# Editing a minibinder against a Collinsella LytTR-type domain

The surface covered by this 88-residue minibinder centres on an exposed β-strand of an HTH LytTR-type domain-containing protein from Collinsella. Neighbouring strands and loops supply a mixture of nonpolar and polar side chains. All structures and outcomes here are computed rather than measured, with each verdict on binding drawn from an assessment of a predicted interface.

Target sequence: MAQKHLTVQSGNALICLPLESIRYLESRRHYLIVHARCGTFRIRGKISEYAERLVCAGFVRTHRCYLVRIASDVKIRTVEVELADGTRIPVGRSYRETLLQVNS

Starting binder: QKYKTVKLEGIFKFTQEQIEEIISIAIKYTDGGMIIFFRLKQNGPYEKDRSRIEVPIKSKESRDKFIKEIREFLKENGLEDKLKIKVQ

Folding the sequences together gives this model.
Amino acid sequence: MAQKHLTVQSGNALICLPLESIRYLESRRHYLIVHARCGTFRIRGKISEYAERLVCAGFVRTHRCYLVRIASDVKIRTVEVELADGTRIPVGRSYRETLLQVNS
Amino acid sequence: QKYKTVKLEGIFKFTQEQIEEIISIAIKYTDGGMIIFFRLKQNGPYEKDRSRIEVPIKSKESRDKFIKEIREFLKENGLEDKLKIKVQ
Repeated sequence: MAQKHLTVQSGNALICLPLESIRYLESRRHYLIVHARCGTFRIRGKISEYAERLVCAGFVRTHRCYLVRIASDVKIRTVEVELADGTRIPVGRSYRETLLQVNS
Repeated sequence: QKYKTVKLEGIFKFTQEQIEEIISIAIKYTDGGMIIFFRLKQNGPYEKDRSRIEVPIKSKESRDKFIKEIREFLKENGLEDKLKIKVQ
């Protein structure tokens, strides 16, 4: 059973974000920022746990601080990935081998 | 645009299982926007909580299919009389 969404609590609302609408997650010290088509959202948790949960949905850890959904329009380069909107996300040295396996 | 959002409204509090089932239905028909579950706070100690769900829909055909499935869900859960479906 593949997960297709991520939920976010925002005040009196529970917001369900389809995974296809999420571009990448960014780690901060005590929270993550979800960068979605409709906006940005803060969630709790460790980026490593999300990397495991979302691997089947095409999310790949590119950096200690970034987890990126690799869609067909994402350009994978040696030191960065470029998203469809031109956003560039770094690729850490220790993450390059994993990313090459996705690109192959 | 024209058939963008289906709303469910009423005095009801969904269980977590019911929320997940509604999401599983909605995801098939959404345009990729946010599915929002509002729980409106009571205005006083004697007023009941209100709930609203907003589902963005990708087409008129998807709207009709979503409404059909969601009505079956409401019937199975005994909620037909507690929640109203609206289209905007």

Initially, the binder's second strand pairs with the target's exposed strand: binder I35, F37 and R39 form backbone hydrogen bonds with target C16, L14 and N12, respectively. The binder's first helix lies alongside. Each candidate is built from, and compared with, the working design, the best one so far.

## I23M + G32Q + F37I

The candidate carrying I23M + G32Q + F37I ranks far worse. Before editing, binder I23 rests against target H5 and C16, the backbone of binder G32 hydrogen-bonds to target R37, and binder F37 joins the strand pairing. Afterwards no reliable binding arrangement emerges, and no single edit can be blamed.

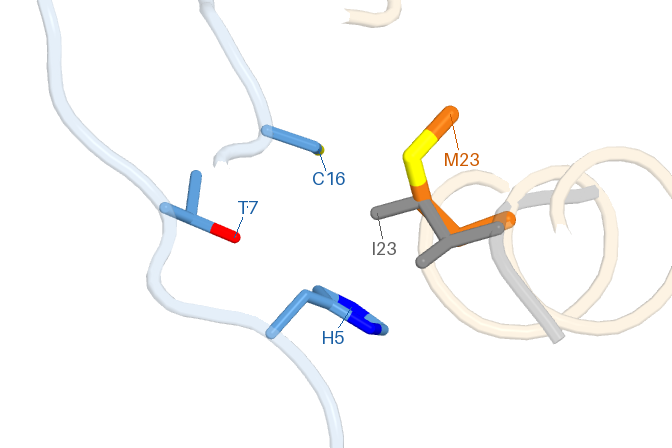
I23M near target H5, T7 and C16, with the old side chain in gray, the new one in orange and target residues in blue. Dashes in these pictures mark polar contacts in a single prediction; the text counts only contacts that most of the models share.

## F38Q

F38Q is predicted to boost binding. The phenylalanine in the binder's second strand lies against target A13, whereas glutamine only grazes N12 and A13. A polar side chain may suit this spot, since alanine offers a large ring little surface. Elsewhere, binder M34 reaches target L17 and the G32 backbone bonds to target E20, although binder D31 also nears that like-charged residue. F38Q enters the working design.

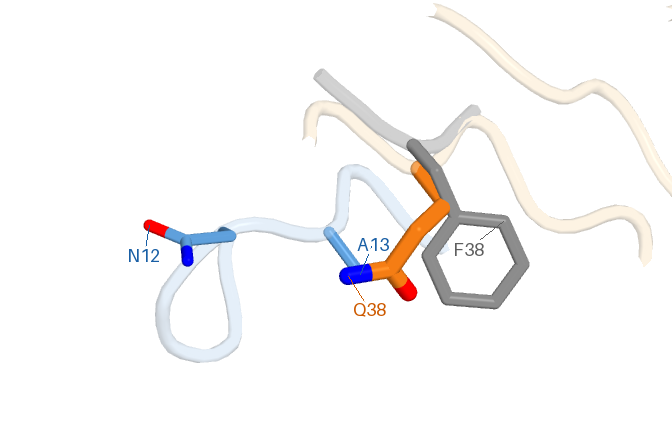
F38Q beside target N12 and A13.

## G32L + K58D

The predicted effect of G32L + K58D is negative. Both sit in binder loops. Leucine gives up the glycine's backbone bond to target E20 and merely brushes target R37 and C38, while position 58 makes no lasting contact with either side chain. Binder G33 gains a bond to target S21, but binder I19, I23 and I27 lose packing, which may outweigh it.

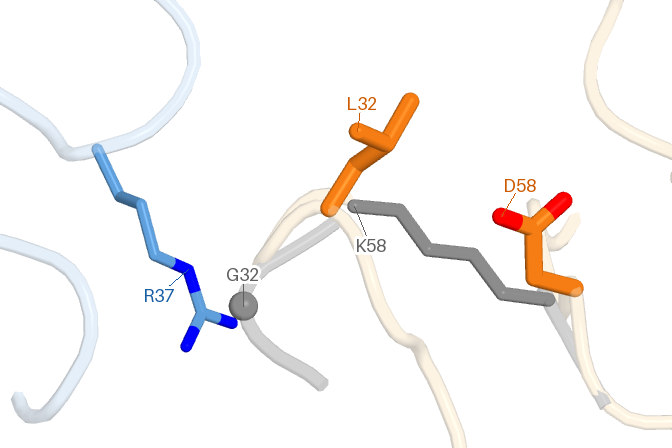
G32L + K58D near target R37, with the old binder superimposed on the new arrangement.

## F37R

With F37R, the binder is predicted to bind more weakly. Phenylalanine both pairs with target L14 and covers its side chain; arginine just skims target N12 and A13. The binder slides, so that its M34 pairs with target C16 and its I36 with L14. Losing nonpolar cover on L14, including that from binder I19, is a plausible cost.

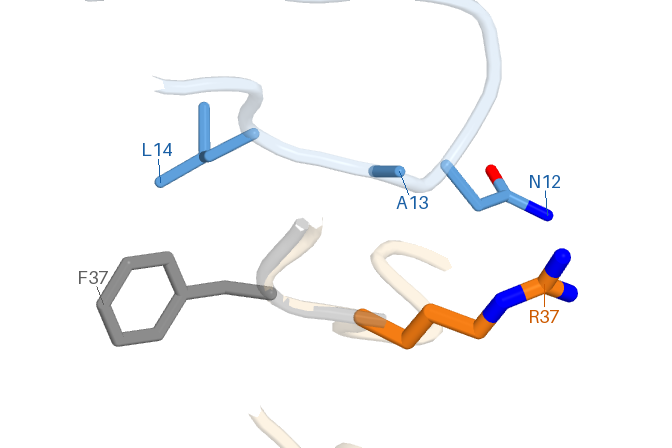
F37R with target N12, A13 and L14.

## D31N

D31N ranks worse. It removes a negative charge from the binder loop near target E20, which ought to relieve repulsion. The asparagine finds no steady partner, though, and binder Q38 settles against target A13. These contacts do not explain the decline.

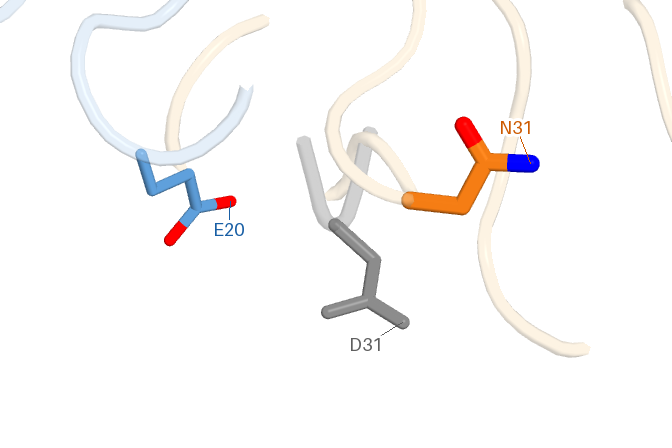
D31N near target E20.

## Y3W + G32L + F37R

Together, Y3W + G32L + F37R are predicted to diminish binding greatly. Binder position 3 has no stable target contact before or after. L32 trades the backbone bond to target E20 for packing with C38, while the new arginine leaves target L14 and scarcely reaches A13. The binder shifts again, and its I19, I27 and M34 lose packing with target L14, K4 and I15, respectively, which may account for the drop.

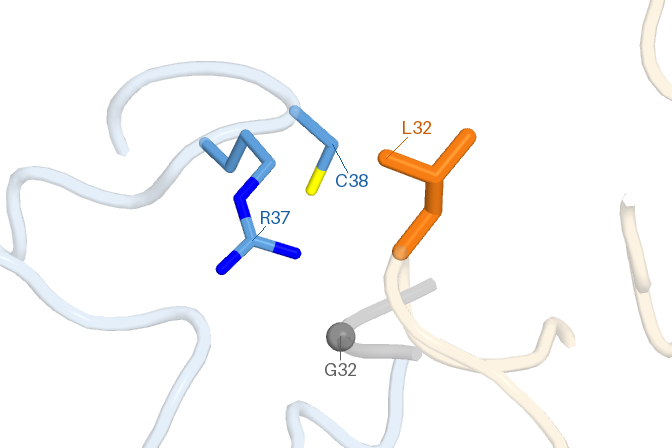
G32L near target R37 and C38, with the old binder overlaid on the new arrangement.

## G32L

On its own, G32L ranks worse. The backbone bond to target E20 disappears, and leucine makes only glancing contact with target C38. Binder I19 and I27 lose packing too. In this setting, the larger side chain seems to disturb the fit without finding much surface in return.

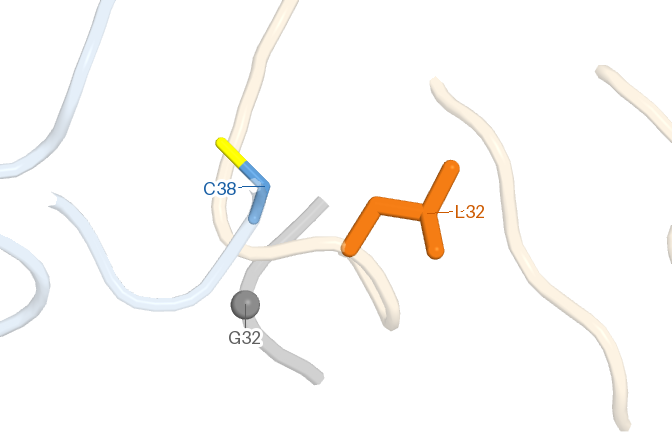
G32L beside target C38, with the old binder superimposed on the new arrangement.

## I27V + F37Y + R39S

I27V + F37Y + R39S has a strongly negative predicted effect. The edits shorten a helix side chain touching target K4 and P18, add a hydroxyl to the ring over target L14, and replace the residue paired with target N12. The binder can no longer be placed with confidence, so the cause is unresolved.

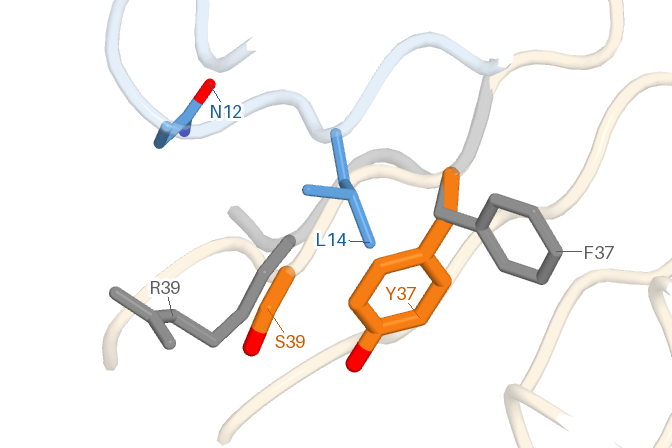
F37Y + R39S near target N12 and L14.

## I27L + G32L + M34V

The combination I27L + G32L + M34V is predicted to bind much more tightly. Binder position 27 moves from target K4 and P18 to H5, C16 and P18, and L32 now nestles against target R37 and C38. Where methionine touched target I15, L17, C38 and F41, valine pairs its backbone with C16. In this shifted arrangement, binder I35 covers target I15, while binder Y3 hydrogen-bonds to target R37 and binder D31 forms a salt bridge with it.

Valine's preference for strands may help, but no edit can take sole credit. G32L was unfavorable alone, and earlier candidates with a similar slide ranked worse, so the benefit appears to depend on the combination. All three edits are carried forward.

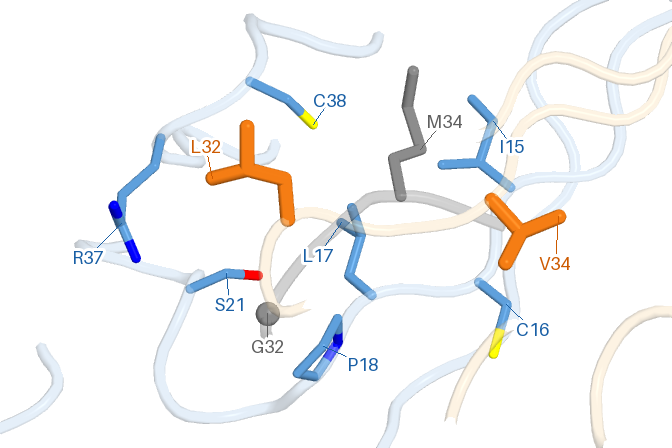
M34V + G32L among target I15, C16, L17, P18, S21, R37 and C38.

## L27Y + L32W + I36Y

L27Y + L32W + I36Y ranks far worse. Large rings replace both leucines that fit against the target and the isoleucine paired with target L14. Crowding is possible, but there is no dependable model of the complex in which to check.

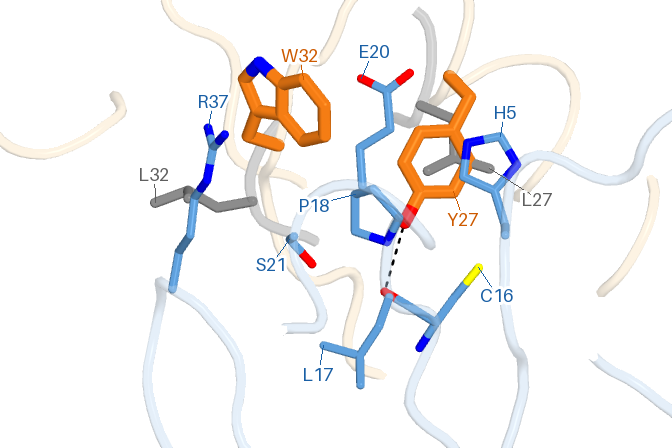
L32W + L27Y near target H5, C16, P18, E20 and R37.

## I36Y

I36Y alone is predicted to diminish binding sharply. Tyrosine keeps the backbone pairing with target L14 and adds side-chain contact there, yet binder Y3 loses its bond to target R37 and binder L27 leaves target C16. The bulky ring may unsettle the surrounding fit.

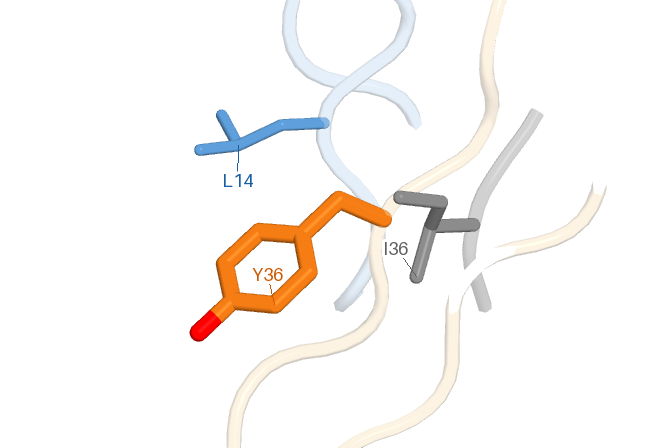
I36Y beside target L14.

## D31N + K58E

For D31N + K58E, the predicted effect is positive. Binder position 31 surrenders its salt bridge to target R37, keeping only faint contacts nearby. Position 58, previously without a steady partner, takes over that bridge as glutamate. Binder Y3 loses its bond to the same arginine, and L32 leaves target C38. Replacing lysine with an acid near an arginine is a plausible source of the gain, although neither edit is tested alone in this background. Both join the working design.

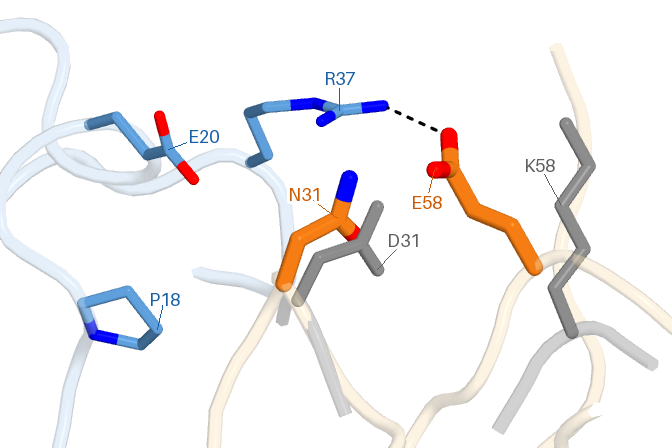
D31N + K58E with target P18, E20 and R37.

## L27K + N31L + I36R

Much weaker binding is predicted for L27K + N31L + I36R. Lysine retains the leucine's contact with target H5 but not C16, and L31 hardly reaches the target. Binder R36 lies against target I15 instead of pairing with L14. As the binder shifts, V34 also loses its pairing with C16, so a disrupted strand interface is a likely cause.

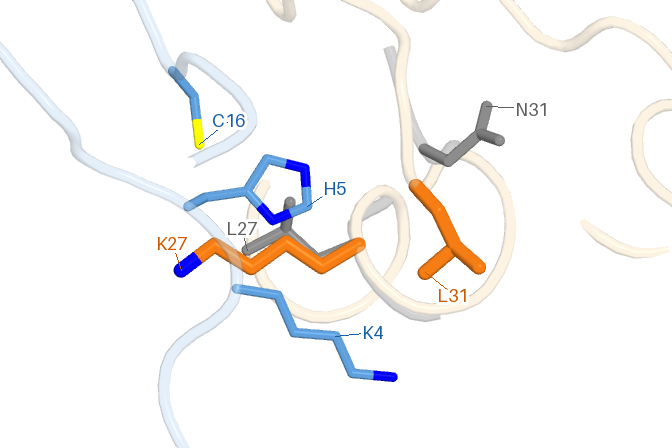
L27K + N31L near target K4, H5 and C16, with the old binder overlaid on the new arrangement.

## Y3W + G33A + F37R

Y3W + G33A + F37R ranks about the same. Tryptophan exchanges the tyrosine's hydrogen bond to the target C38 backbone for packing with that residue. A33, like the glycine, touches the target only lightly, and the arginine loosens position 37's contact with target A13. Binder I36 gains packing while I23, L27 and I35 lose some. F37R may matter less now that position 37 no longer pairs with target L14. The working design is unchanged.

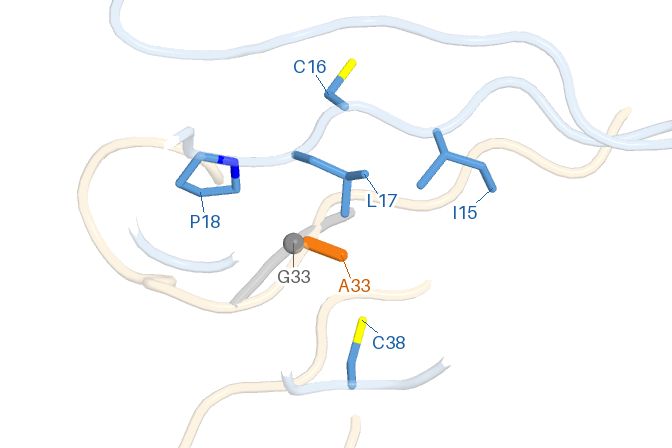
G33A near target I15, C16, L17, P18 and C38.

## Y3H + L27Q + I36V

A large loss of binding is predicted with Y3H + L27Q + I36V. Histidine loses the bond to the target C38 backbone, and glutamine touches target H5 but no longer C16. V36 preserves the pairing with target L14, so intact pairing there is apparently not enough. The edits' separate contributions are unknown.

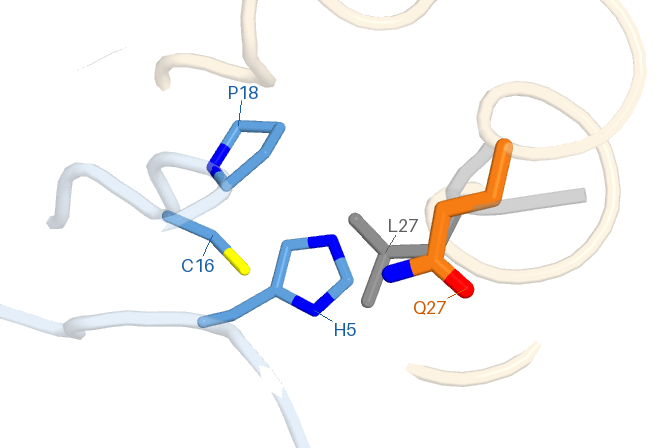
L27Q near target H5, C16 and P18.

## R39G

R39G leaves predicted binding essentially unchanged. This binder residue originally paired with target N12, but in the present arrangement neither arginine nor glycine has a steady target contact. The edit is not retained.

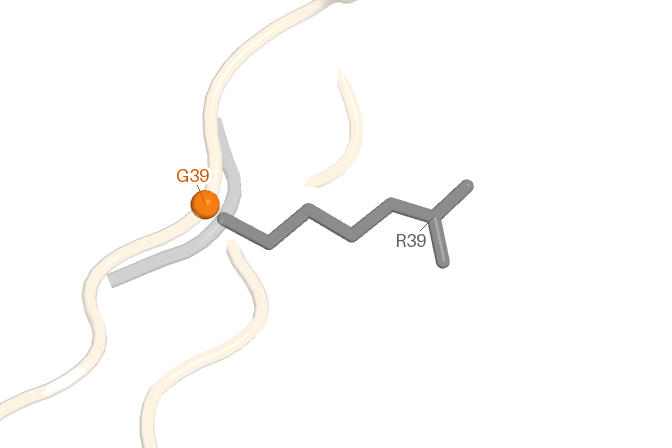
R39G, with no target residue close enough to be drawn.

## The resulting design

The best design overall carries I27L + D31N + G32L + M34V + F38Q + K58E. It ranks far better than the start, and its interface is predicted with confidence.

Final binder: QKYKTVKLEGIFKFTQEQIEEIISIALKYTNLGVIIFQRLKQNGPYEKDRSRIEVPIESKESRDKFIKEIREFLKENGLEDKLKIKVQ

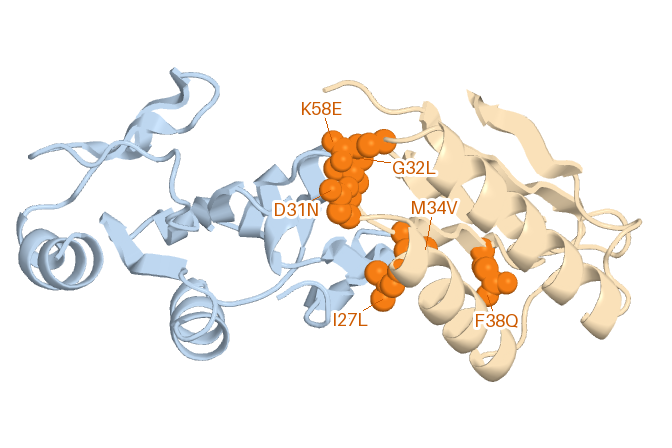
The final complex, with the target in pale blue, the binder in pale orange and side chains that differ from the start as orange spheres.

## What this target wants from a binder

The predictions favor a binder strand paired along the target's exposed edge, with binder V34 opposite C16 and binder I36 opposite L14. Nonpolar side chains surround this pairing: binder I35 covers target I15 and F41, binder I23 and L27 meet target C16, and L27 also reaches H5.

Around target R37 and C38, the favored design supplies an acid at binder position 58, packing from binder L32 and P56, and a hydrogen bond from binder Y3. L32 also bonds through its backbone to target S21, but appears only in a winning candidate alongside L27 and V34. Glutamine is preferred to phenylalanine at binder position 38, while position 39 tolerates losing its side chain.

The clearest thing to avoid is tyrosine at binder position 36. Polar or aromatic replacements at position 27 also look unfavorable, although they were tried only with other edits.